# Designing a Nanobody Against an Actinomycetota Phospholipase

An arginine on a β-strand, a few residues along from a proline, marks the site studied here. The target was a phospholipase from Actinomycetota, possibly a single domain of the enzyme, and the binder was a 117-residue nanobody. All structures and outcomes below are model predictions, and none has been checked by experiment.

Target sequence: MSHGRHTYADRPHPEYVVLDIGAQRGALIVHADPELHGIEVEISPRGRDDRRSHKEVLERSINGHPAYTAVFESLEAGTYTLWTHGEPRSRGVRIEPGELAELDWR

Starting nanobody: QVQLVESGGGLVQSGDSLRLSCTASGRSISRYTMGWYRQAPGKRRELVADIDTDGKEYYADSVKGRFTISRDNTKDTVYLQMNSLKPEDTAVYYCNAYSVPSGRNYWGKGTQVTVSS

Here is the predicted structure of the unmutated complex.
């Protein structure tokens, strides 16, 4: 799935203003090894593992080099668990309002 | 290696209580966050409760106020007291040991809890 857009190059746009609601939400980038390419990473709020969402680890080009990331946008602030292959892999991951968190699985 | 064996599951009626036990061997549980997960048919495994090395307890929202986790490090045993059981608590319950430094999980084989209405 594609992530949403946050900005236009030169000036605020009405869509950007609506997306500014994300100032009370955060985002998370999960950095993965190539063997996870195509694997779904699940995320759930602490205490609510029945409330999962997921993102696929995608290959991206960063400065001409491949990188493998799953990106979760517009997350409610709080504490989260991340899952792969049905198992909890990272627990206690904090998402802060208006910030981009990074989790390095490499 | 730590090995985990659960006991105390069974068939009960709605409103009943059960107490699950999980005994560890191979290593002391004092170094692990110990927990209970459950998995019902057709659903994904979910945390029920855990208790860290300092004794801090966390509960899934669906069980708060009804379930209590505790640990006895001298017996290498963790317990789950389950009160006011509901049919939606029906699942296989798995003991879990989690090493924070490594992120590694160790699992028991699970014990079935079935709550009939």
């Amino acid at each position: 799935m594609s992530h949403g857009r946050h900005t236009y190059a030169d000036r605020p746009h009405p869509e950007y203003v609506v997306l500014d609601i994300g100032a009370q939400r955060g985002a998370l980038i999960v950095h993965a090894d190539p063997e996870l390419h195509g694997i779904e990473v699940e995320i759930s709020p602490r205490g609510r593992d029945d409330r999962r969402s997921h993102k696929e680890v995608l290959e991206r080009s960063i400065n001409g080099h491949p990188a493998y990331t799953a990106v979760f946008e517009s997350l409610e602030a709080g504490t989260y668990t991340l899952w792969t292959h049905g198992e909890p892999r990272s627990r206690g991951v904090r998402i802060e309002p208006g910030e981009l968190a990074e989790l390095d699985w490499r | 290696q730590v090995q985990l064996v659960e006991s105390g599951g069974g068939l009960v009626q709605s409103g009943d209580s059960l107490r699950l036990s999980c005994t560890a061997s191979g290593r002391s549980i004092s170094r692990y966050t110990m927990g209970w997960y459950r998995q019902a048919p057709g659903k994904r495994r979910e945390l029920v409760a855990d208790i860290d090395t300092d004794g801090k307890e966390y509960y899934a929202d669906s069980v708060k106020g009804r379930f209590t986790i505790s640990r006895d490090n001298t017996k290498d045993t963790v317990y789950l007291q389950m009160n006011s059981l509901k049919p939606e608590d029906t699942a296989v319950y798995y003991c879990n040991a989690y090493s924070v430094p490594s992120g590694r999980n160790y699992w028991g084989k699970g014990t079935q809890v079935t709550v009939s209405s």

Residues are numbered sequentially along each chain, not by an antibody scheme. In the starting model, that arginine, the target's Arg91, accepted the company of the binder's Tyr98 and formed hydrogen bonds with its Tyr37, Asn96 and Asn105. Elsewhere, the nanobody's framework met the target's loop from Arg46 to Arg52. At each step, a script applied one or more swaps to the baseline, the best design up to that point.

## Step 1: Y58F + G103P + N105Q

Y58F + G103P + N105Q scored far below the baseline, and the model could not place the binder reliably. In CDR2, Tyr58 had rested against the target's Arg46. In CDR3, Gly103 had grazed the target's Arg89, while Asn105 had hydrogen-bonded to Arg91 and the backbone of Pro88. A longer amide or a proline-stiffened loop might have upset this geometry, but the effects could not be separated.

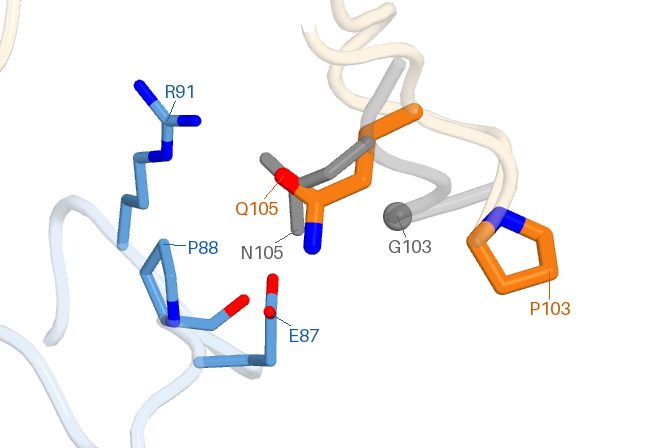
N105Q and G103P laid onto the baseline pose, with old side chains in gray, new ones in orange and the target's Glu87, Pro88 and Arg91 in blue. The close-ups each come from a single predicted structure, whose polar contacts are dashed; the description keeps to bonds found in a majority of the models.

## Step 2: N96P + Y98D + N105L

N96P + Y98D + N105L was predicted to bind worse. The binder's Asp98 formed a salt bridge with the target's Arg91, and Pro96 reached that arginine through a backbone hydrogen bond. Leu105 gave up the asparagine's hydrogen bonds, lying instead along the target from Pro88 to Arg91 and pairing backbones with Arg89.

The whole pose shifted. The binder gained salt bridges from its Arg45 to the target's Glu87 and from its Asp50 to the target's Arg46. However, its Tyr37 let go of Arg91, and its Arg44 lost a salt bridge to the target's Glu42. The new charge pairs apparently did not repay the loss of the original arrangement.

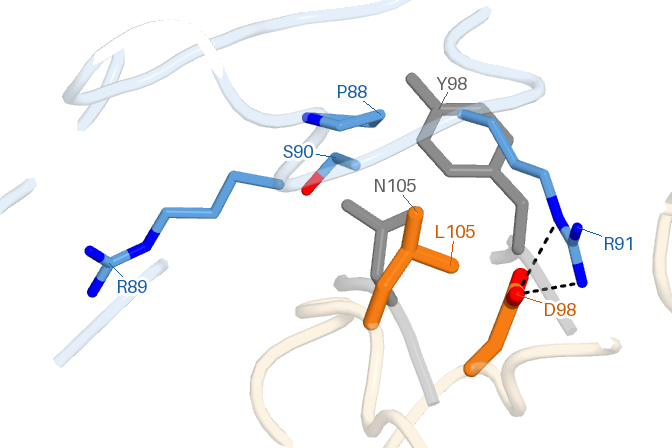
N105L and Y98D beside the target's Pro88, Arg89, Ser90 and Arg91, with the old binder laid onto the new pose.

## Step 3: N96I + Y98D + G103K

With N96I + Y98D + G103K, predicted affinity was much lower, and no dependable pose emerged. Isoleucine's side chain could not repeat the hydrogen bond from the binder's Asn96 to the target's Arg91, and aspartate removed the ring beside it. Lys103 also put a positive charge near the target's Arg89. Any of these could have contributed.

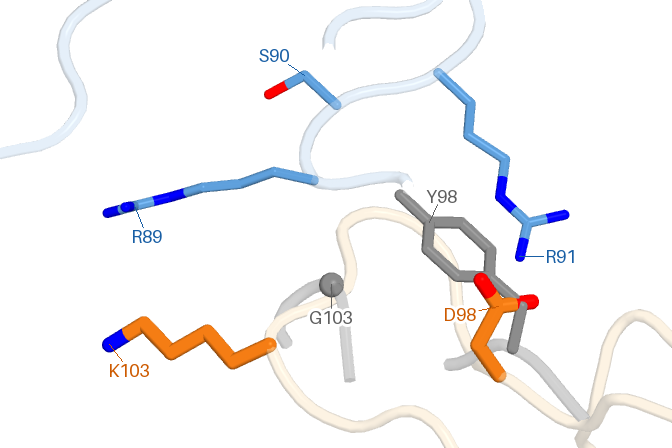
Y98D and G103K laid onto the baseline pose near the target's Arg89, Ser90 and Arg91.

## Step 4: Y98T

Y98T came out far behind in the prediction, leaving the binding mode uncertain. This single swap showed that binder position 98 mattered. An aromatic ring offers an arginine a broad face for packing and cation–π attraction, and the short, branched threonine probably could not cover the target's Arg91 as tyrosine had.

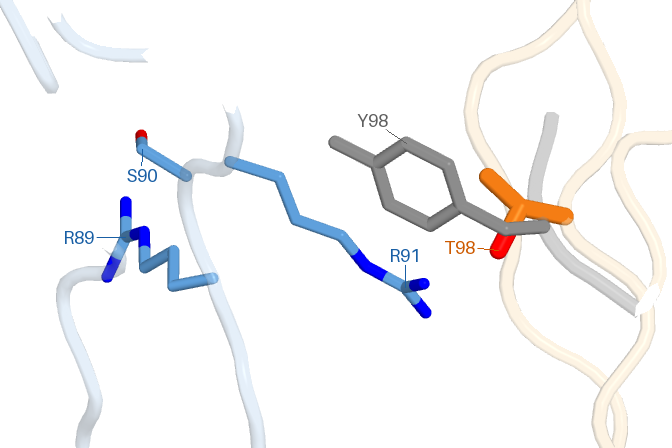
Y98T laid onto the baseline pose beside the target's Arg89, Ser90 and Arg91.

## Step 5: D50E + N96W + Y98D

D50E + N96W + Y98D was expected to be a much weaker binder, and the model settled on no clear complex. The binder's Asp50 in CDR2 had only brushed the target's Arg91, whereas Asn96 and Tyr98 had engaged it directly. Extra bulk at 96 and the missing ring at 98 were both plausible causes.

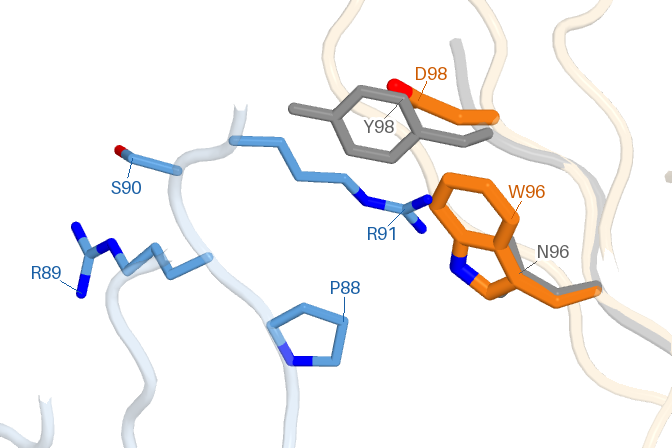
Y98D and N96W laid onto the baseline pose near the target's Pro88, Arg89 and Arg91.

## Step 6: Y98W

Y98W scored far below the baseline, with no trustworthy placement on the target. Tryptophan kept an aromatic face where the binder's Tyr98 had met the target's Arg91, though it was larger and lacked the hydroxyl. The contacts did not explain the loss, but aromatic character alone was evidently insufficient in this sequence.

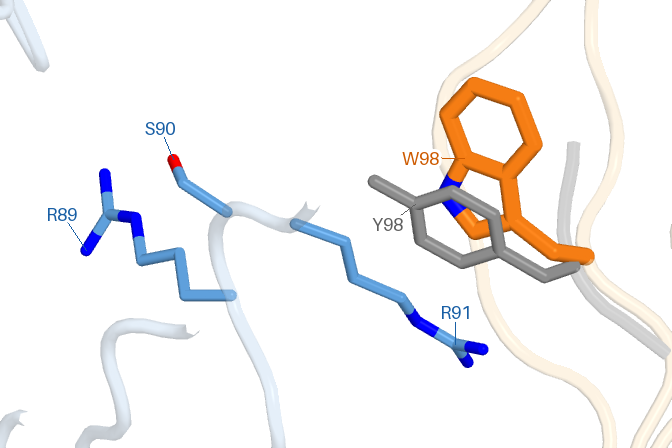
Y98W laid onto the baseline pose beside the target's Arg89, Ser90 and Arg91.

## Step 7: D50E + N96K + Y98F

For D50E + N96K + Y98F, predicted affinity was far lower and the pose was unresolved. Lysine put a positive charge where the binder's Asn96 had hydrogen-bonded to the target's positive Arg91, a likely source of repulsion. The longer acid at 50 and the loss of the hydroxyl at 98 could not be judged separately.

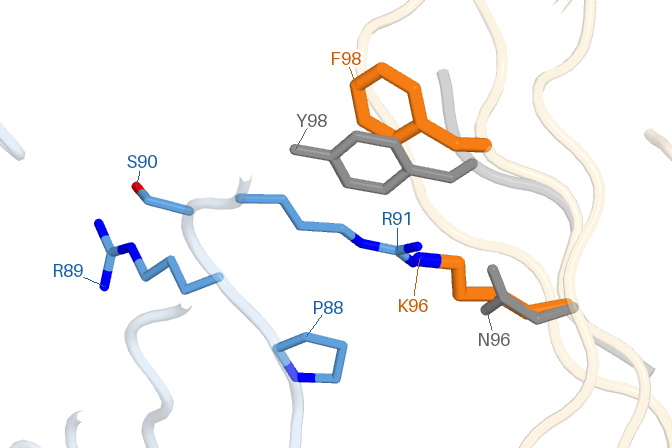
Y98F and N96K laid onto the baseline pose near the target's Pro88, Arg89 and Arg91.

## Step 8: Y58W + N96Y + Y98F

Y58W + N96Y + Y98F was predicted to bind much worse, and no convincing complex formed. The swaps enlarged the binder's ring beside the target's Arg46 and altered both Asn96 and Tyr98 at the target's Arg91. Tyrosine can form hydrogen bonds, but at 96 its hydroxyl would probably have overshot the spot that the compact amide had occupied.

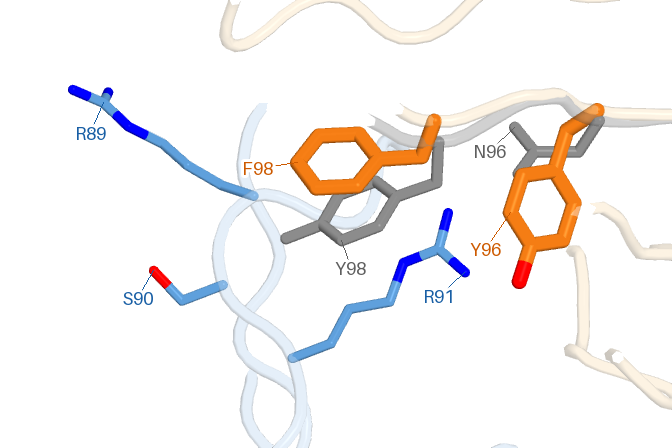
Y98F and N96Y laid onto the baseline pose near the target's Arg89, Ser90 and Arg91.

## Step 9: D54A + Y98W + V100E

D54A + Y98W + V100E came out ahead in the prediction and became the baseline. The binder's Trp98 lay against the target's Arg91, as tyrosine had. Neither position 54 in CDR2 nor position 100 in CDR3 made lasting contact with the target, before or after.

Since Y98W alone had scored far lower in step 6, one or both companion swaps changed the result. Moving a negative charge from CDR2 to CDR3 may have suited the arginine-rich site or altered loop shape, but the contacts did not reveal the cause.

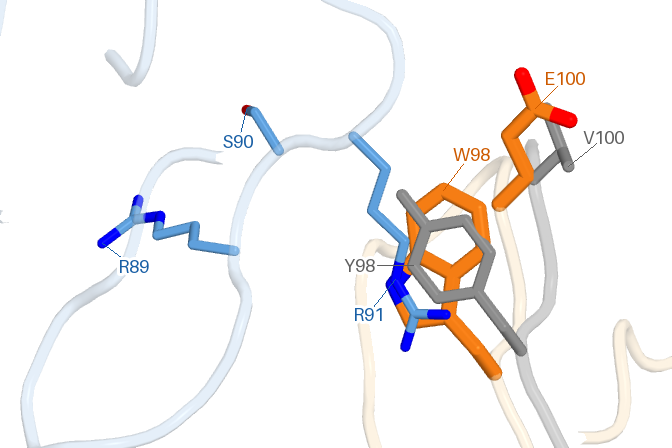
Y98W and V100E with the target's Arg89, Ser90 and Arg91.

## Step 10: N105D

N105D scored far below the new baseline, and the model lost its clear pose. The binder's Asn105 had leaned on the target's Pro88 and hydrogen-bonded to both its backbone and Arg91. Aspartate has nearly the same shape, and its charge might seem ideal for an arginine. However, asparagine can both donate and accept hydrogen bonds, while a carboxylate only accepts. The swap probably left Pro88's carbonyl without its donor.

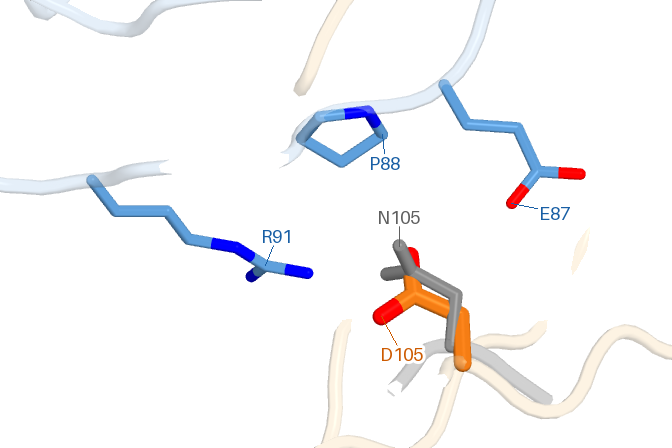
N105D laid onto the baseline pose beside the target's Glu87, Pro88 and Arg91.

## Step 11: T53L + W98D + P101L

T53L + W98D + P101L was expected to be a far weaker binder and could not be positioned with confidence. The binder's Thr53 and Pro101 had made no persistent target contacts, so the likeliest cause was removal of the Trp98 ring from the target's Arg91. Changes in loop shape remained possible too.

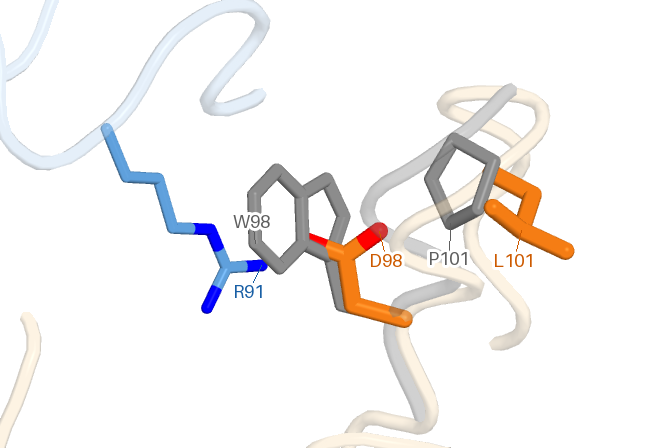
W98D and P101L laid onto the baseline pose, with the target's Arg91.

## Step 12: W98S

Predicted affinity was much lower with W98S, and the pose became unreliable. Serine offered almost none of the surface that the binder's Trp98 had presented to the target's Arg91. Together with step 4, this suggested that a small polar residue could not replace the ring in either background.

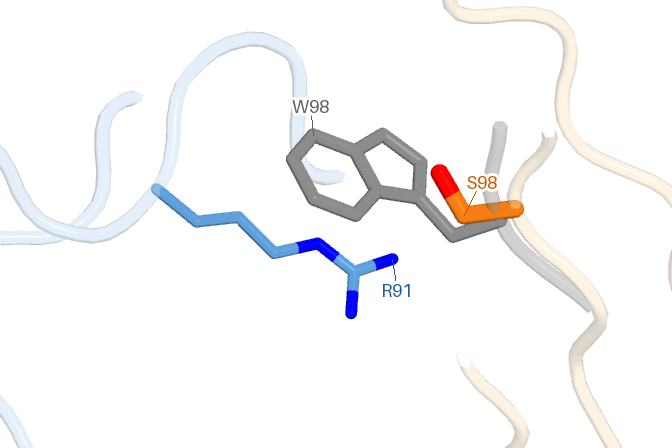
W98S laid onto the baseline pose beside the target's Arg91.

## Step 13: G103R

G103R was predicted to bind better and was carried forward as the baseline. The binder's Gly103 had just skimmed the target's Arg89, while the long arginine also reached the target's Ser90, Asp104 and Trp105. Attraction to the acid or the indole ring may have helped, as might a less flexible backbone. All these contacts were faint, so the explanation was tentative, although the gain belonged to this swap alone.

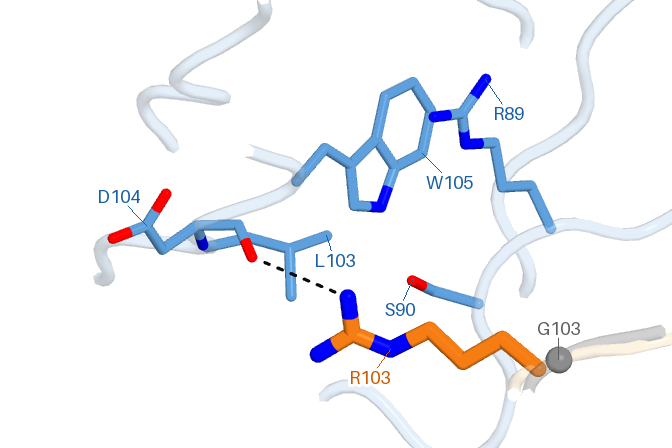
G103R with the target's Arg89, Ser90, Leu103, Asp104 and Trp105.

## Step 14: D50Y + N96D + N105E

D50Y + N96D + N105E came out far behind in the prediction, without a well-defined pose. In the baseline, the binder's Asp50 had formed a salt bridge with the target's Arg46, which tyrosine could not keep. The other swaps turned both amides at the target's Arg91 into acids. Adjacent carboxylates may have repelled each other, and Glu105 lacked a side-chain donor for the target's Pro88.

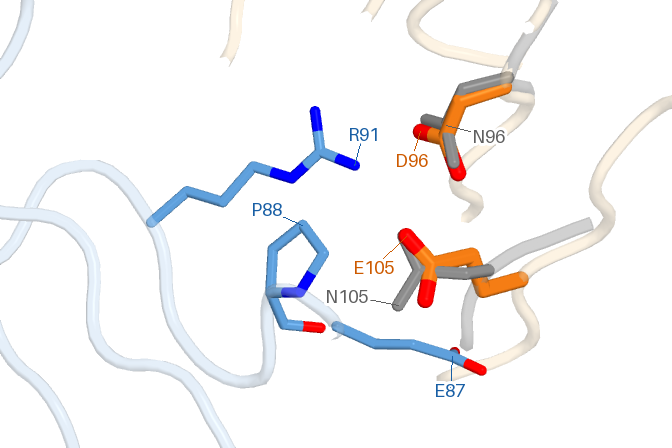
N105E and N96D laid onto the baseline pose near the target's Glu87, Pro88 and Arg91.

## Step 15: T53P + A54D + W98Y

T53P + A54D + W98Y scored below the baseline. The binder's restored Tyr98 still lay against the target's Arg91 and added a hydrogen bond to the backbone of Arg89. The binder's Tyr37 and Arg103 gained packing with Arg91 and Arg89, respectively, while its Arg44 lost packing with the target's Glu42. Positions 53 and 54 stayed clear of the target. The contacts gave no obvious reason for the decline, showing that an added hydrogen bond need not improve a design.

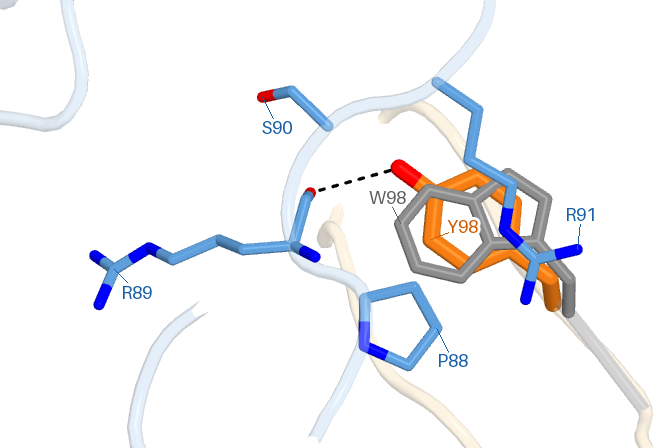
W98Y beside the target's Pro88, Arg89, Ser90 and Arg91.

## Step 16: T53I + W98Y + R103A

T53I + W98Y + R103A was expected to be a weaker binder. The binder's Tyr98 kept a ring against the target's Arg91, and Ile53 made no lasting contact. Ala103 only grazed the target's Arg89, losing the reach to its Ser90, Asp104 and Trp105. That loss agreed with step 13, although the other swaps may also have played a part.

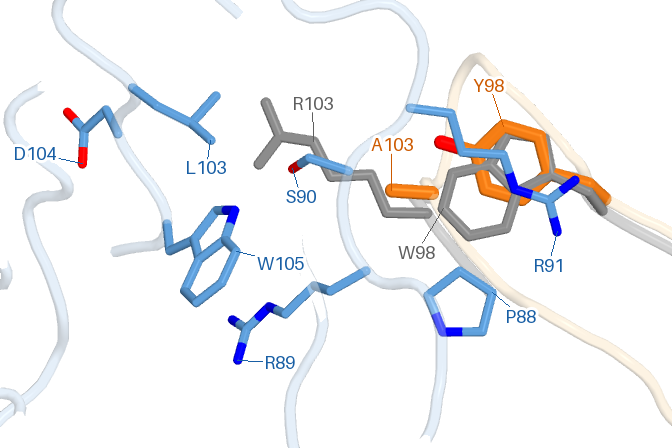
W98Y and R103A with the target's Arg89, Ser90, Arg91, Asp104 and Trp105.

## The final design

The best design came from step 13 and carried D54A + Y98W + V100E + G103R. It was predicted to bind far better than the starting nanobody, with a confidently modelled interface.

Final nanobody: QVQLVESGGGLVQSGDSLRLSCTASGRSISRYTMGWYRQAPGKRRELVADIDTAGKEYYADSVKGRFTISRDNTKDTVYLQMNSLKPEDTAVYYCNAWSEPSRRNYWGKGTQVTVSS

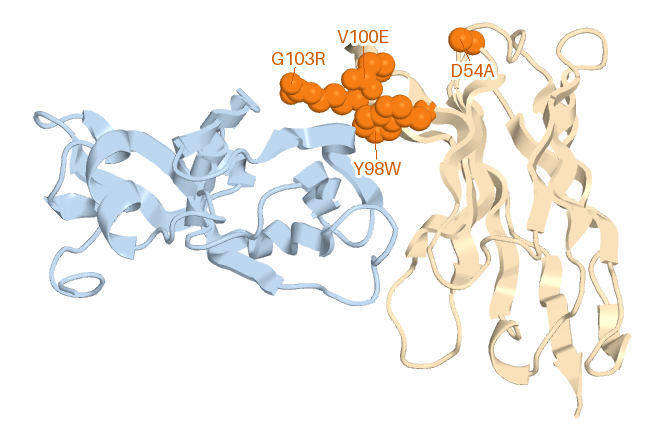
The final complex, with the target in pale blue, the binder in pale orange and side chains that differ from the start as orange spheres.

## What the target wants from a binder

The predictions favored surrounding the target's Arg91 with an aromatic ring at binder position 98 and neutral hydrogen-bonding partners at Tyr37, Asn96 and Asn105. Asn105 also satisfied the backbone of the target's Pro88. Every variant that replaced either asparagine scored lower, though only N105D was tried alone. Tryptophan at 98 was favored only in the company of Ala54 and Glu100, and arginine at 103 added a further predicted gain.

The framework and CDR2 supplied the rest of the modelled interface. The binder's Trp107 engaged the target's Glu87 and Pro88, its Arg44 paired with the target's Glu42, and its Asp50 and Tyr58 held the target's Arg46. Its Arg45, Leu47 and Asp61 made backbone hydrogen bonds along the neighboring target loop. These positions were never varied singly, so the case for keeping them rested mainly on the modelled contacts.

The predictions argued against small residues at binder position 98 and, less directly, against bulk or positive charge at 96. They also discouraged placing acids at 96, 98 or 105 simply because an arginine lay opposite: at this site, they favored a ring and well-placed amides.